A methionine lies among the glutamines and charged side chains of this helical site, offering a greasy spot on a largely polar surface. The target is a WXG100 family type VII secretion target from Chloroflexota, possibly just one domain of it, and the binder is an antibody Fv.

Target sequence: MSGIDVQMDYELVDQMIKIFDNGAQQLQETMQAMQAVAQKMRGGALLGLGGDDFAEALEKILAPRIQKLIDKFKELAGDVKFAKDAIQRGDMTARGRFL

Starting design: VH: EVQLVQSGAEVKKPGESLKISCKGSGYTFTDYWMGWVRQMPGKGLEWMGIIDPEDSETRYSPSFQGQVTISADKSISTAYLQWSSLKASDTAMYYCARPNPYGNFLEFWGQGTLVTVSS VL: DIVMTQSPDSLAVSLGERATINCKSSQSLSFGNIPIFNLAWYQQKPGQPPKLLIYWASTRASGVPDRFSGSGSGTDFTLTISSLQAEDVAVYYCQQNFSRPQTFGQGTKVEIK

Backbone model:
């Protein structure tokens, strides 16, 4: 492909979708590990001294923020896919969704 | 402790407007989506949509898109479900629900608001 | 939309016996090959809001008794009550949260035989 292609590069767009999906997947695995740690800390020997406070910080501060990031990555993958599908159909009504 | 307290039961006529509320307490309101679930009499659960109270971004089930408005006022930790013109088929129990941080599964539920729409 | 189908529609089980509820999704509830399934189980007693029992297919929510367990993968999931108690009489719903709109199964009513 020589010069700048004024058309959508579908292979690059597919790579973007995969990046966002893989990012969401990795963060979801992190979330499961965090939940397991929070459960262990609440059941551990440090109850009321540091274990409960640590579990609370994970569940009330960190986990909600990571979950919103997962949600955003899922939305971005969907938005890019929607824009790609609309352009492939020749439908230019897909506002605000392109590379 | 997390609590979701909904506004009281409503008896309405077709064509009237209605706005019901759900006040969240015991957590940072803007850190979680807030969801709405319908249960028609004797029926199962239907996901209606969710709102991010931080920026008021909403997502609706296709079945409810354009039929209701979901909104939130983060200054008073309150989410809303609103109809501009009620139908008899809107008669149902309406729940607000806050997801858990581990995959957005609905962990905390309001007590429900019964909406009855009859002639 | 992902369709969630429960079986059976109703189930009668003797006190202390095992109750088993199945849920099938119309497509996989996980990203790729990772063993994290976006599937939950809820319990709803008459006149009460639903209560979250299980999420990620097998993780018990806080305060849920050990007799409740979830299993399964891909598209096929199971809720098991290992020893049915009188207070477990309810309608049970599965729900997918893999893609929007989130969808519920039709419900399974559990009764004492």
């Amino acid at each position: 492909m020589s010069g700048i292609d004024v058309q959508m590069d579908y292979e690059l767009v597919d790579q973007m979708i995969k990046i966002f999906d893989n990012g969401a997947q990795q963060l979801q695995e992190t979330m499961q590990a965090m939940q397991a740690v929070a459960q262990k800390m609440r059941g551990g020997a440090l109850l009321g001294l540091g274990g409960d406070d640590f579990a609370e910080a994970l569940e009330k501060i960190l986990a909600p923020r990571i979950q919103k990031l997962i949600d955003k990555f899922k939305e971005l993958a969907g938005d890019v896919k929607f824009a790609k599908d609309a352009i492939q159909r020749g439908d230019m009504t897909a506002r605000g969704r392109f590379l | 402790e997390v609590q979701l307290v909904q506004s009281g039961a409503e008896v309405k006529k077709p064509g009237e407007s209605l706005k019901i509320s759900c006040k969240g307490s015991g957590y940072t309101f803007t850190d979680y989506w807030m969801g709405w679930v319908r249960q028609m009499p004797g029926k199962g659960l239907e996901w209606m949509g969710i709102i991010d109270p931080e920026d008021s971004e909403t997502r609706y089930s296709p079945s409810f898109q354009g039929q209701v408005t979901i909104s939130a006022d983060k200054s008073i930790s309150t989410a809303y479900l609103q109809w501009s013109s009620l139908k008899a088929s809107d008669t149902a129990m309406y729940y607000c629900a806050r997801p858990n941080p581990y995959g957005n599964f609905l962990e905390f539920w309001g007590q429900g608001t019964l909406v009855t729409v009859s002639s | 939309d992902i369709v969630m189908t429960q079986s059976p529609d109703s189930l009668a089980v003797s006190l202390g016996e095992r109750a088993t509820i199945n849920c099938k999704s119309s497509q996989s509830l996980s990203f790729g090959n990772i063993p994290i399934f976006n599937l939950a189980w809820y319990q709803q007693k008459p006149g009460q809001p639903p209560k979250l029992l299980i999420y990620w297919a097998s993780t018990r929510a806080s305060g849920v008794p050990d007799r409740f367990s979830g299993s399964g993968s891909g598209t096929d999931f199971t809720l098991t009550i290992s020893s049915l108690q009188a207070e477990d009489v309810a309608v049970y719903y599965c729900q997918q949260n893999f893609s929007r709109p989130q969808t519920f199964g039709q419900g399974t009513k559990v009764e004492i035989k």

Every structure and every effect on binding here comes from computation, not experiment. Binder residues are marked VH or VL and numbered sequentially along each chain; unmarked residues belong to the target.

At the start, the VH CDR-H3 loop lies against Met31, Gln35, Ala63 and Gln67. VL CDR-L1 covers Gln25 to Gln32, while charged binder residues pair with Arg65, Lys68, Lys72 and Glu75.

## Round 1: VH 30, VL 59

Are leucine in place of VH Thr30 and isoleucine in place of VL Thr59 affinity-enhancing, affinity-reducing or neutral? About neutral, by prediction, so the starting design remains the running best. VH 30 hydrogen-bonds to Lys68 through its backbone, which leucine preserves, and VL 59 only grazes Gln35 either way.

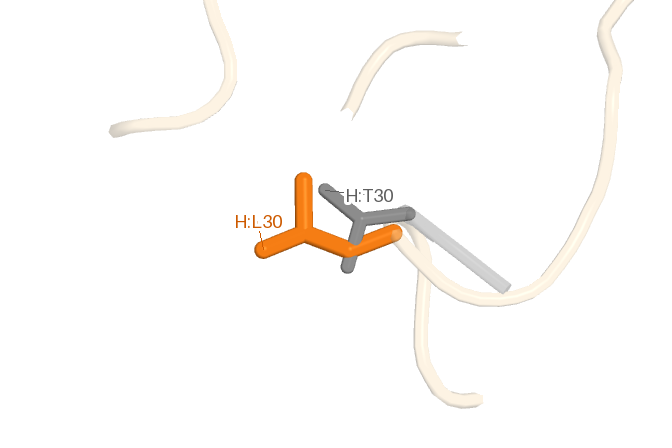
Leucine in place of VH Thr30, with the old side chain gray and the new one orange; target residues, blue in close-ups, are too distant to appear. Only one of the repeated predictions is pictured each time, with dashes for its possible hydrogen bonds; some don't hold up in repeat predictions, and the text doesn't count them.

## Round 2: VH 103, VL 31

Arginine in place of VH Gly103 and tyrosine in place of VL Phe31: gain, loss or wash? A large predicted loss. The glycine's backbone bonds to Gln67, and the phenylalanine rests on Gln25, Gln28 and Lys74. The variant cannot be placed reliably, so the cause stays open.

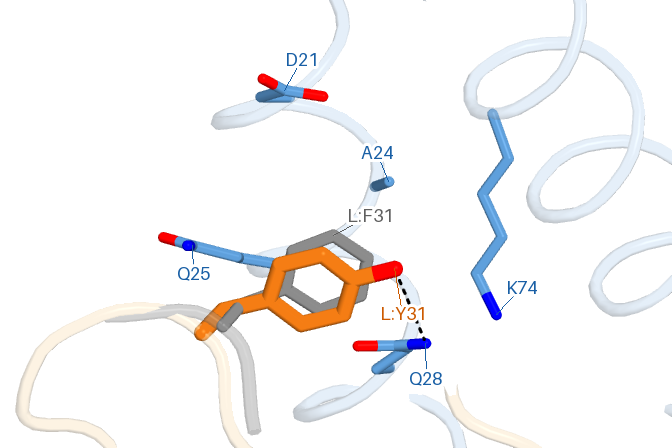
Tyrosine in place of VL Phe31, near Gln25, Gln28 and Lys74.

## Round 3: VH 30, 54; VL 36, 56

With glutamine in place of VH Thr30, aspartate in place of VH Glu54, serine in place of VL Ile36 and leucine in place of VL Trp56, is binding more or less avid? Far less, the prediction suggests, and no dependable structure emerges. VL Ile36 and VL Trp56 together cover the stretch from Gln28 to Gln35, so shrinking both may remove needed packing.

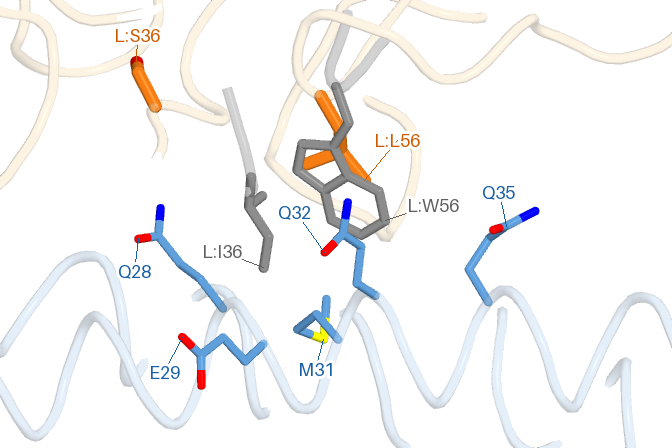
Leucine in place of VL Trp56 and serine in place of VL Ile36, near Gln28, Met31, Gln32 and Gln35.

## Round 4: VL 34, 100

How do serine in place of VL Ile34 and glutamate in place of VL Arg100 alter recognition? Predicted recognition improves, and both mutations enter the running best. Serine keeps the isoleucine's contact with Gln25 and turns packing against Glu29 into a hydrogen bond, plausibly a better match for a carboxylate. VL Phe98 gains a backbone bond to Lys74. The salt bridges from VL 100 to Glu75 and VH Asp31 to Arg65 disappear, and neither mutation can be credited alone.

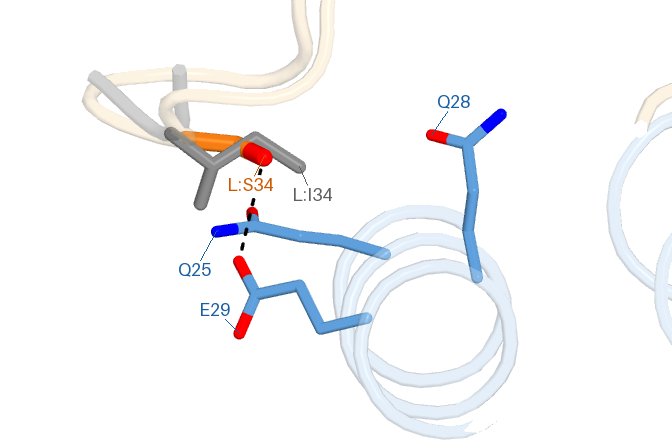
Serine in place of VL Ile34, near Gln25, Gln28 and Glu29.

## Round 5: VH 101, 102, 104; VL 29

Are leucine in place of VH Pro101, phenylalanine in place of VH Tyr102, tyrosine in place of VH Asn104 and phenylalanine in place of VL Leu29 deleterious? Yes, severely so in the model, which finds no trustworthy arrangement. The original VH residues span Met31, Ala63, Pro64, Gln67 and Asp71, while VL Leu29 has no steady contact. Remodelling so much of CDR-H3 may upset its fit.

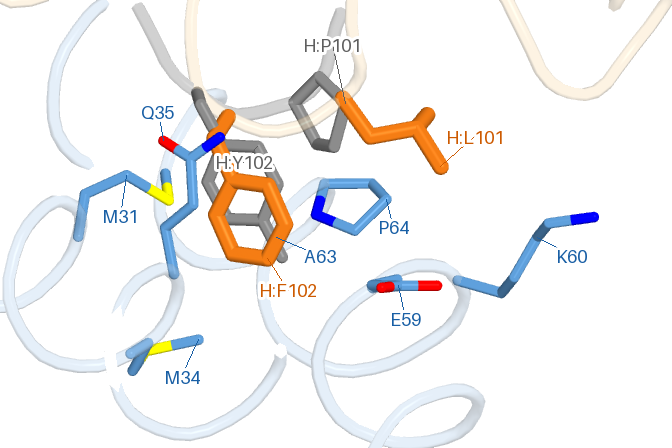
Phenylalanine in place of VH Tyr102 and leucine in place of VH Pro101, near Met31, Glu59, Ala63 and Pro64.

## Round 6: VH 32; VL 59, 97, 98

Do glutamate in place of VH Tyr32, alanine in place of VL Thr59, threonine in place of VL Asn97 and tyrosine in place of VL Phe98 leave binding better or worse? Much worse, as computed, with the binder's position unresolved. VH Tyr32 rests on Pro64, and glutamate there might be repelled by nearby Glu59. The VL residues being replaced make only glancing or backbone contacts with Gln35 and Lys74.

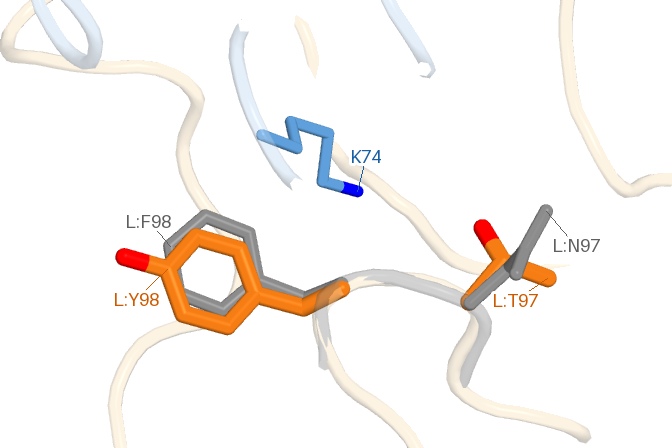
Tyrosine in place of VL Phe98 and threonine in place of VL Asn97, near Lys74, with the variant laid onto the earlier pose.

## Round 7: VH 33, 52

How would you categorise phenylalanine in place of VH Trp33 with glycine in place of VH Asp52? Strongly affinity-reducing, by prediction. Phenylalanine lacks the ring NH that can bond to Asp71, and glycine cannot keep the salt bridge to Lys68. VH Arg59 also lets go of Glu75. These lost polar links probably explain the drop.

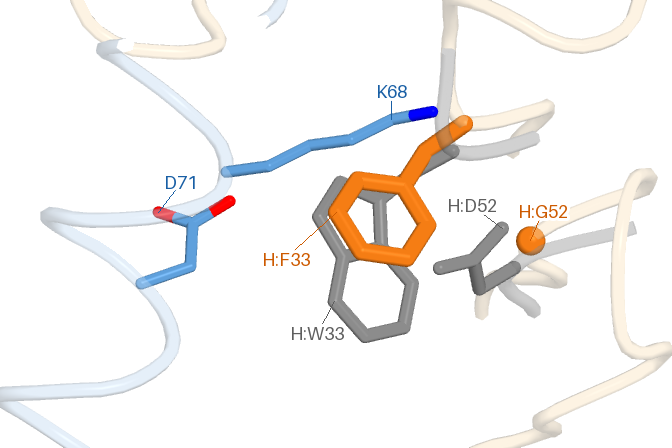
Phenylalanine in place of VH Trp33 and glycine in place of VH Asp52, near Lys68 and Asp71.

## Round 8: VH 32, 33, 57, 101

Serine in place of VH Tyr32, tyrosine in place of VH Trp33, arginine in place of VH Glu57 and valine in place of VH Pro101: gain, loss or wash? A predicted wash, so none is kept. Serine gives up Pro64, but tyrosine preserves the Asp71 hydrogen bond and valine still covers Ala63 and Pro64. The charge reversal makes Glu75 a partner and Lys72 a like-charged neighbour, possibly an even trade.

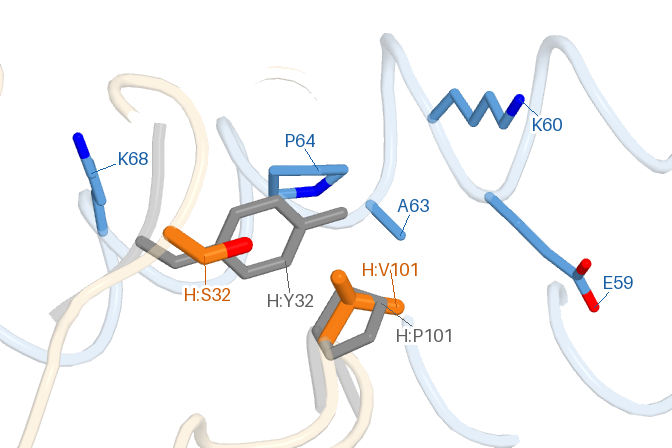
Valine in place of VH Pro101 and serine in place of VH Tyr32, near Glu59, Ala63 and Pro64.

## Round 9: VH 100, 104

After serine in place of VH Asn100 and glutamine in place of VH Asn104, does the binder hold more or less avidly? Less, according to the model. VH 100 has no steady contact in either form, and the longer glutamine retains both Gln67 packing and the Asp71 bond. The contacts do not explain the decline.

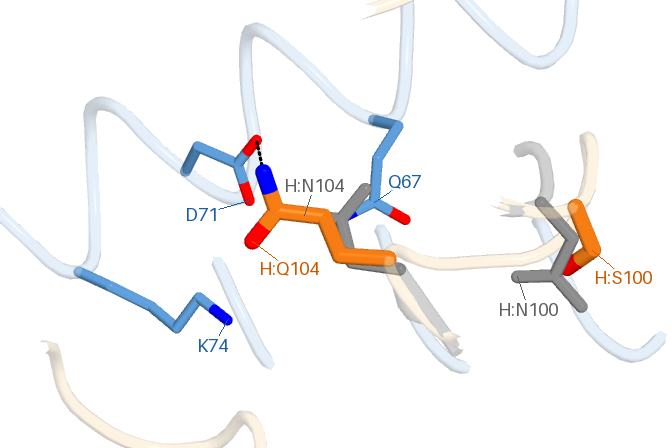
Glutamine in place of VH Asn104 and serine in place of VH Asn100, near Gln67, Asp71 and Lys74.

## Round 10: VH 52, 104

What happens to recognition with tyrosine in place of VH Asp52 and glutamine in place of VH Asn104? It is predicted to worsen sharply. Tyrosine lies against Lys68 without pairing its charge, although VH Asp55 and VH Glu57 step in. Glutamine keeps Asp71 but leaves Gln67, and VH Pro101 slips off Ala63 and Pro64. Round 9 carries the same glutamine with less harm, which casts suspicion on the tyrosine.

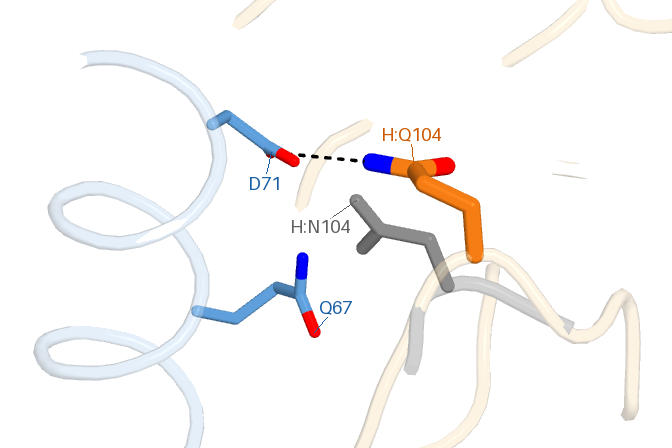
Glutamine in place of VH Asn104, near Gln67 and Asp71.

## Round 11: VH 31, 102

Is serine in place of VH Asp31 with phenylalanine in place of VH Tyr102 deleterious? Yes, predicted binding weakens. Without its hydroxyl, the ring extends its contacts to hydrophobic Met34, Ala38 and Leu58. However, VH 31 exchanges a backbone bond to Lys68 for packing on Lys60, and the bonds from VH Thr30 to Lys68 and VH Trp33 to Asp71 vanish. Those losses may outweigh the extra packing.

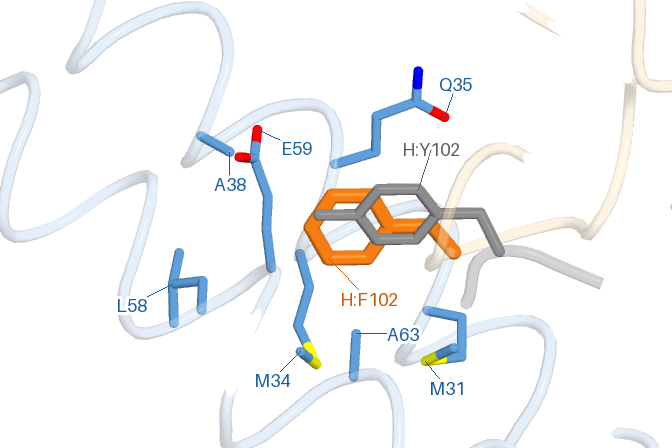
Phenylalanine in place of VH Tyr102, near Met31, Met34, Ala38 and Leu58.

## Round 12: VH 52, 102

Is binding better or worse with tyrosine in place of VH Asp52 and phenylalanine in place of VH Tyr102? Far worse, the computation says. Phenylalanine reaches Met34 and Leu58, but VH 52 again trades its Lys68 salt bridge for packing. Neighbouring acids take over, yet each replacement of this aspartate accompanies a large loss, suggesting that they are poor substitutes here.

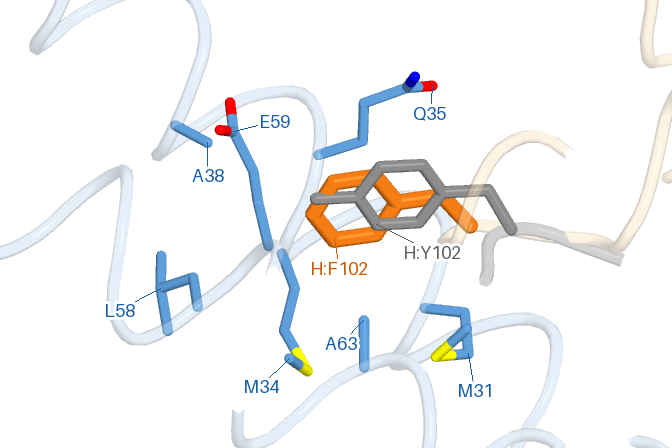
Phenylalanine in place of VH Tyr102, near Met34, Leu58, Glu59 and Ala63.

## Round 13: VH 100, 102

Which category fits serine in place of VH Asn100 with phenylalanine in place of VH Tyr102? Affinity-reducing, as modelled. The ring keeps the tyrosine's partners, Met31, Gln35, Glu59 and Ala63, and VH 100 still has no steady contact. As in round 9, serine might alter the loop's shape, but the contacts offer no explanation.

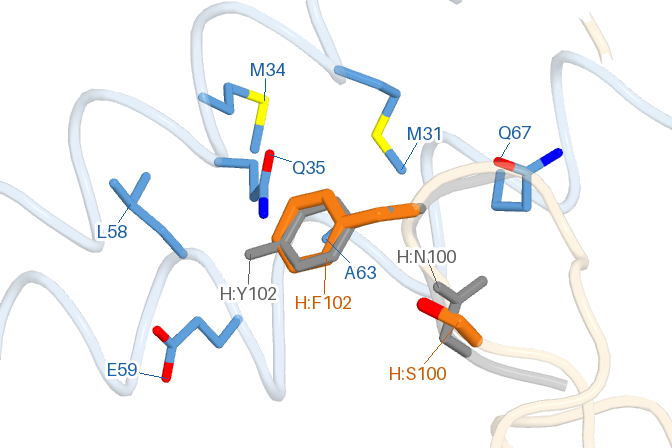
Phenylalanine in place of VH Tyr102 and serine in place of VH Asn100, near Met31, Gln35, Glu59 and Ala63.

## Round 14: VH 102, VL 36

Leucine in place of VH Tyr102 and asparagine in place of VL Ile36: gain, loss or wash? A heavy predicted loss, with no reliable complex. The mutations remove the ring beside Met31 and the hydrophobic side chain over Gln28, Glu29 and Gln32. Either could matter, and round 3 also pairs a polar VL 36 with a large drop.

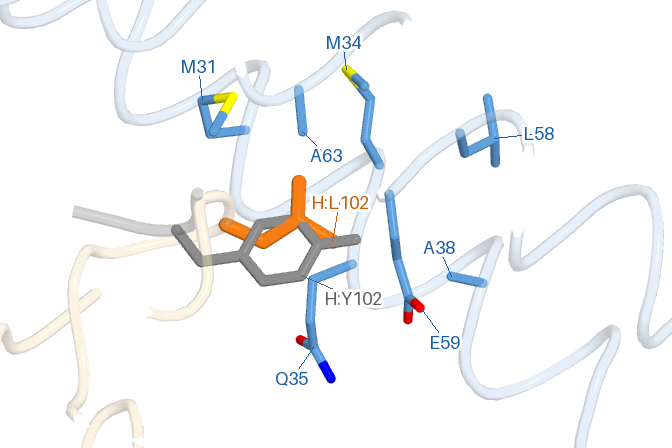
Leucine in place of VH Tyr102, near Met31, Met34, Leu58 and Ala63.

## Round 15: VH 102, 103

Do histidines in place of VH Tyr102 and VH Gly103 make binding more or less avid? Much less, by prediction, and the binding geometry is uncertain. Histidine is smaller and more polar than tyrosine, so it may suit Met31 and Ala63 poorly. What becomes of the glycine's bond to Gln67 is unknown.

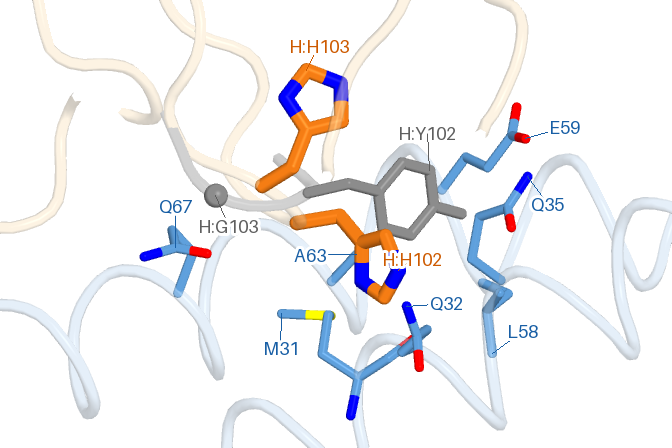
Histidines in place of VH Tyr102 and VH Gly103, near Met31, Gln35 and Gln67, with the variant laid onto the earlier pose.

## Round 16: VH 31, 102, 103, 104

How is recognition altered by serine in place of VH Asp31, phenylalanine in place of VH Tyr102, histidine in place of VH Gly103 and glutamine in place of VH Asn104? It improves in the model, and all four join the running best.

Serine again moves to Lys60, and phenylalanine leaves Met31 while gaining Met34, Ala38 and Leu58. Histidine gives up the Gln67 backbone bond and merely brushes Gln35. Glutamine stays on Gln67 but, like VH Trp33, loses Asp71, which now pairs with VH Arg59. VL Phe31 also reaches Ile70.

Round 11 has the first two mutations and fares worse, so adding histidine and glutamine makes the difference, perhaps by reseating the loop.

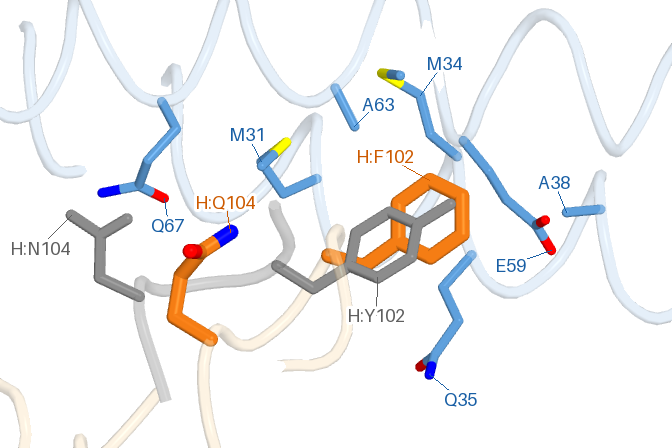
Phenylalanine in place of VH Tyr102 and glutamine in place of VH Asn104, near Met34, Ala38, Ala63 and Gln67.

## Round 17: VH 100; VL 31, 33, 34

Are glutamine in place of VH Asn100, tyrosine in place of VL Phe31, glycine in place of VL Asn33 and asparagine in place of VL Ser34 deleterious? Yes, binding is expected to weaken. Glutamine gains a hydrogen bond to Gln35, VL 33 still skims Gln25, and VL 34 shifts from Gln25 to Glu29. Tyrosine loses Gln28 and Ile70, possibly because its hydroxyl suits that spot poorly.

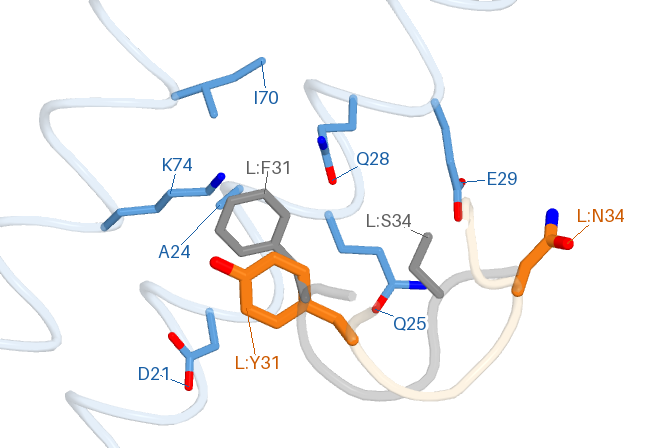
Tyrosine in place of VL Phe31 and asparagine in place of VL Ser34, near Gln25, Gln28, Glu29 and Ile70.

## What the target wants

The best design overall comes from round 16 and includes the mutations of round 4. Its predicted binding is far better than the start's, with a moderately confident interface.

Final design: VH: EVQLVQSGAEVKKPGESLKISCKGSGYTFTSYWMGWVRQMPGKGLEWMGIIDPEDSETRYSPSFQGQVTISADKSISTAYLQWSSLKASDTAMYYCARPNPFHQFLEFWGQGTLVTVSS VL: DIVMTQSPDSLAVSLGERATINCKSSQSLSFGNSPIFNLAWYQQKPGQPPKLLIYWASTRASGVPDRFSGSGSGTDFTLTISSLQAEDVAVYYCQQNFSEPQTFGQGTKVEIK

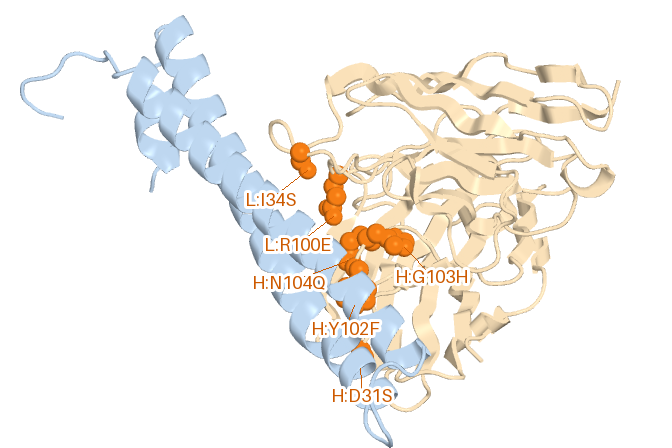
The final complex, with the target pale blue, the binder pale orange and side chains that differ from the start as orange spheres.

The predictions favor an aromatic ring at VH 102, against Met34, Ala38, Leu58 and Ala63. Phenylalanine helps there only in company with VH His103 and VH Gln104. They also favor phenylalanine at VL 31, by Ala24, Ile70 and Lys74, and substantial hydrophobic side chains at VL 36 and VL 56, around Gln32.

Around this packing, the preferred partners are polar: VL Ser34 by Gln25, VL Asn38 for Gln28, VL Tyr55 for Gln35 and VH Tyr32 for Glu59. Opposite charges complete the interface, with VH Glu57 pairing with Lys68 and VH Arg59 with Asp71.

The predictions disfavor replacing VH Asp52 or VH Asn100, tyrosine at VL 31, small polar residues at VL 36, and leucine or histidine at VH 102. Each of these is tested only alongside other mutations, so the warnings are inferences.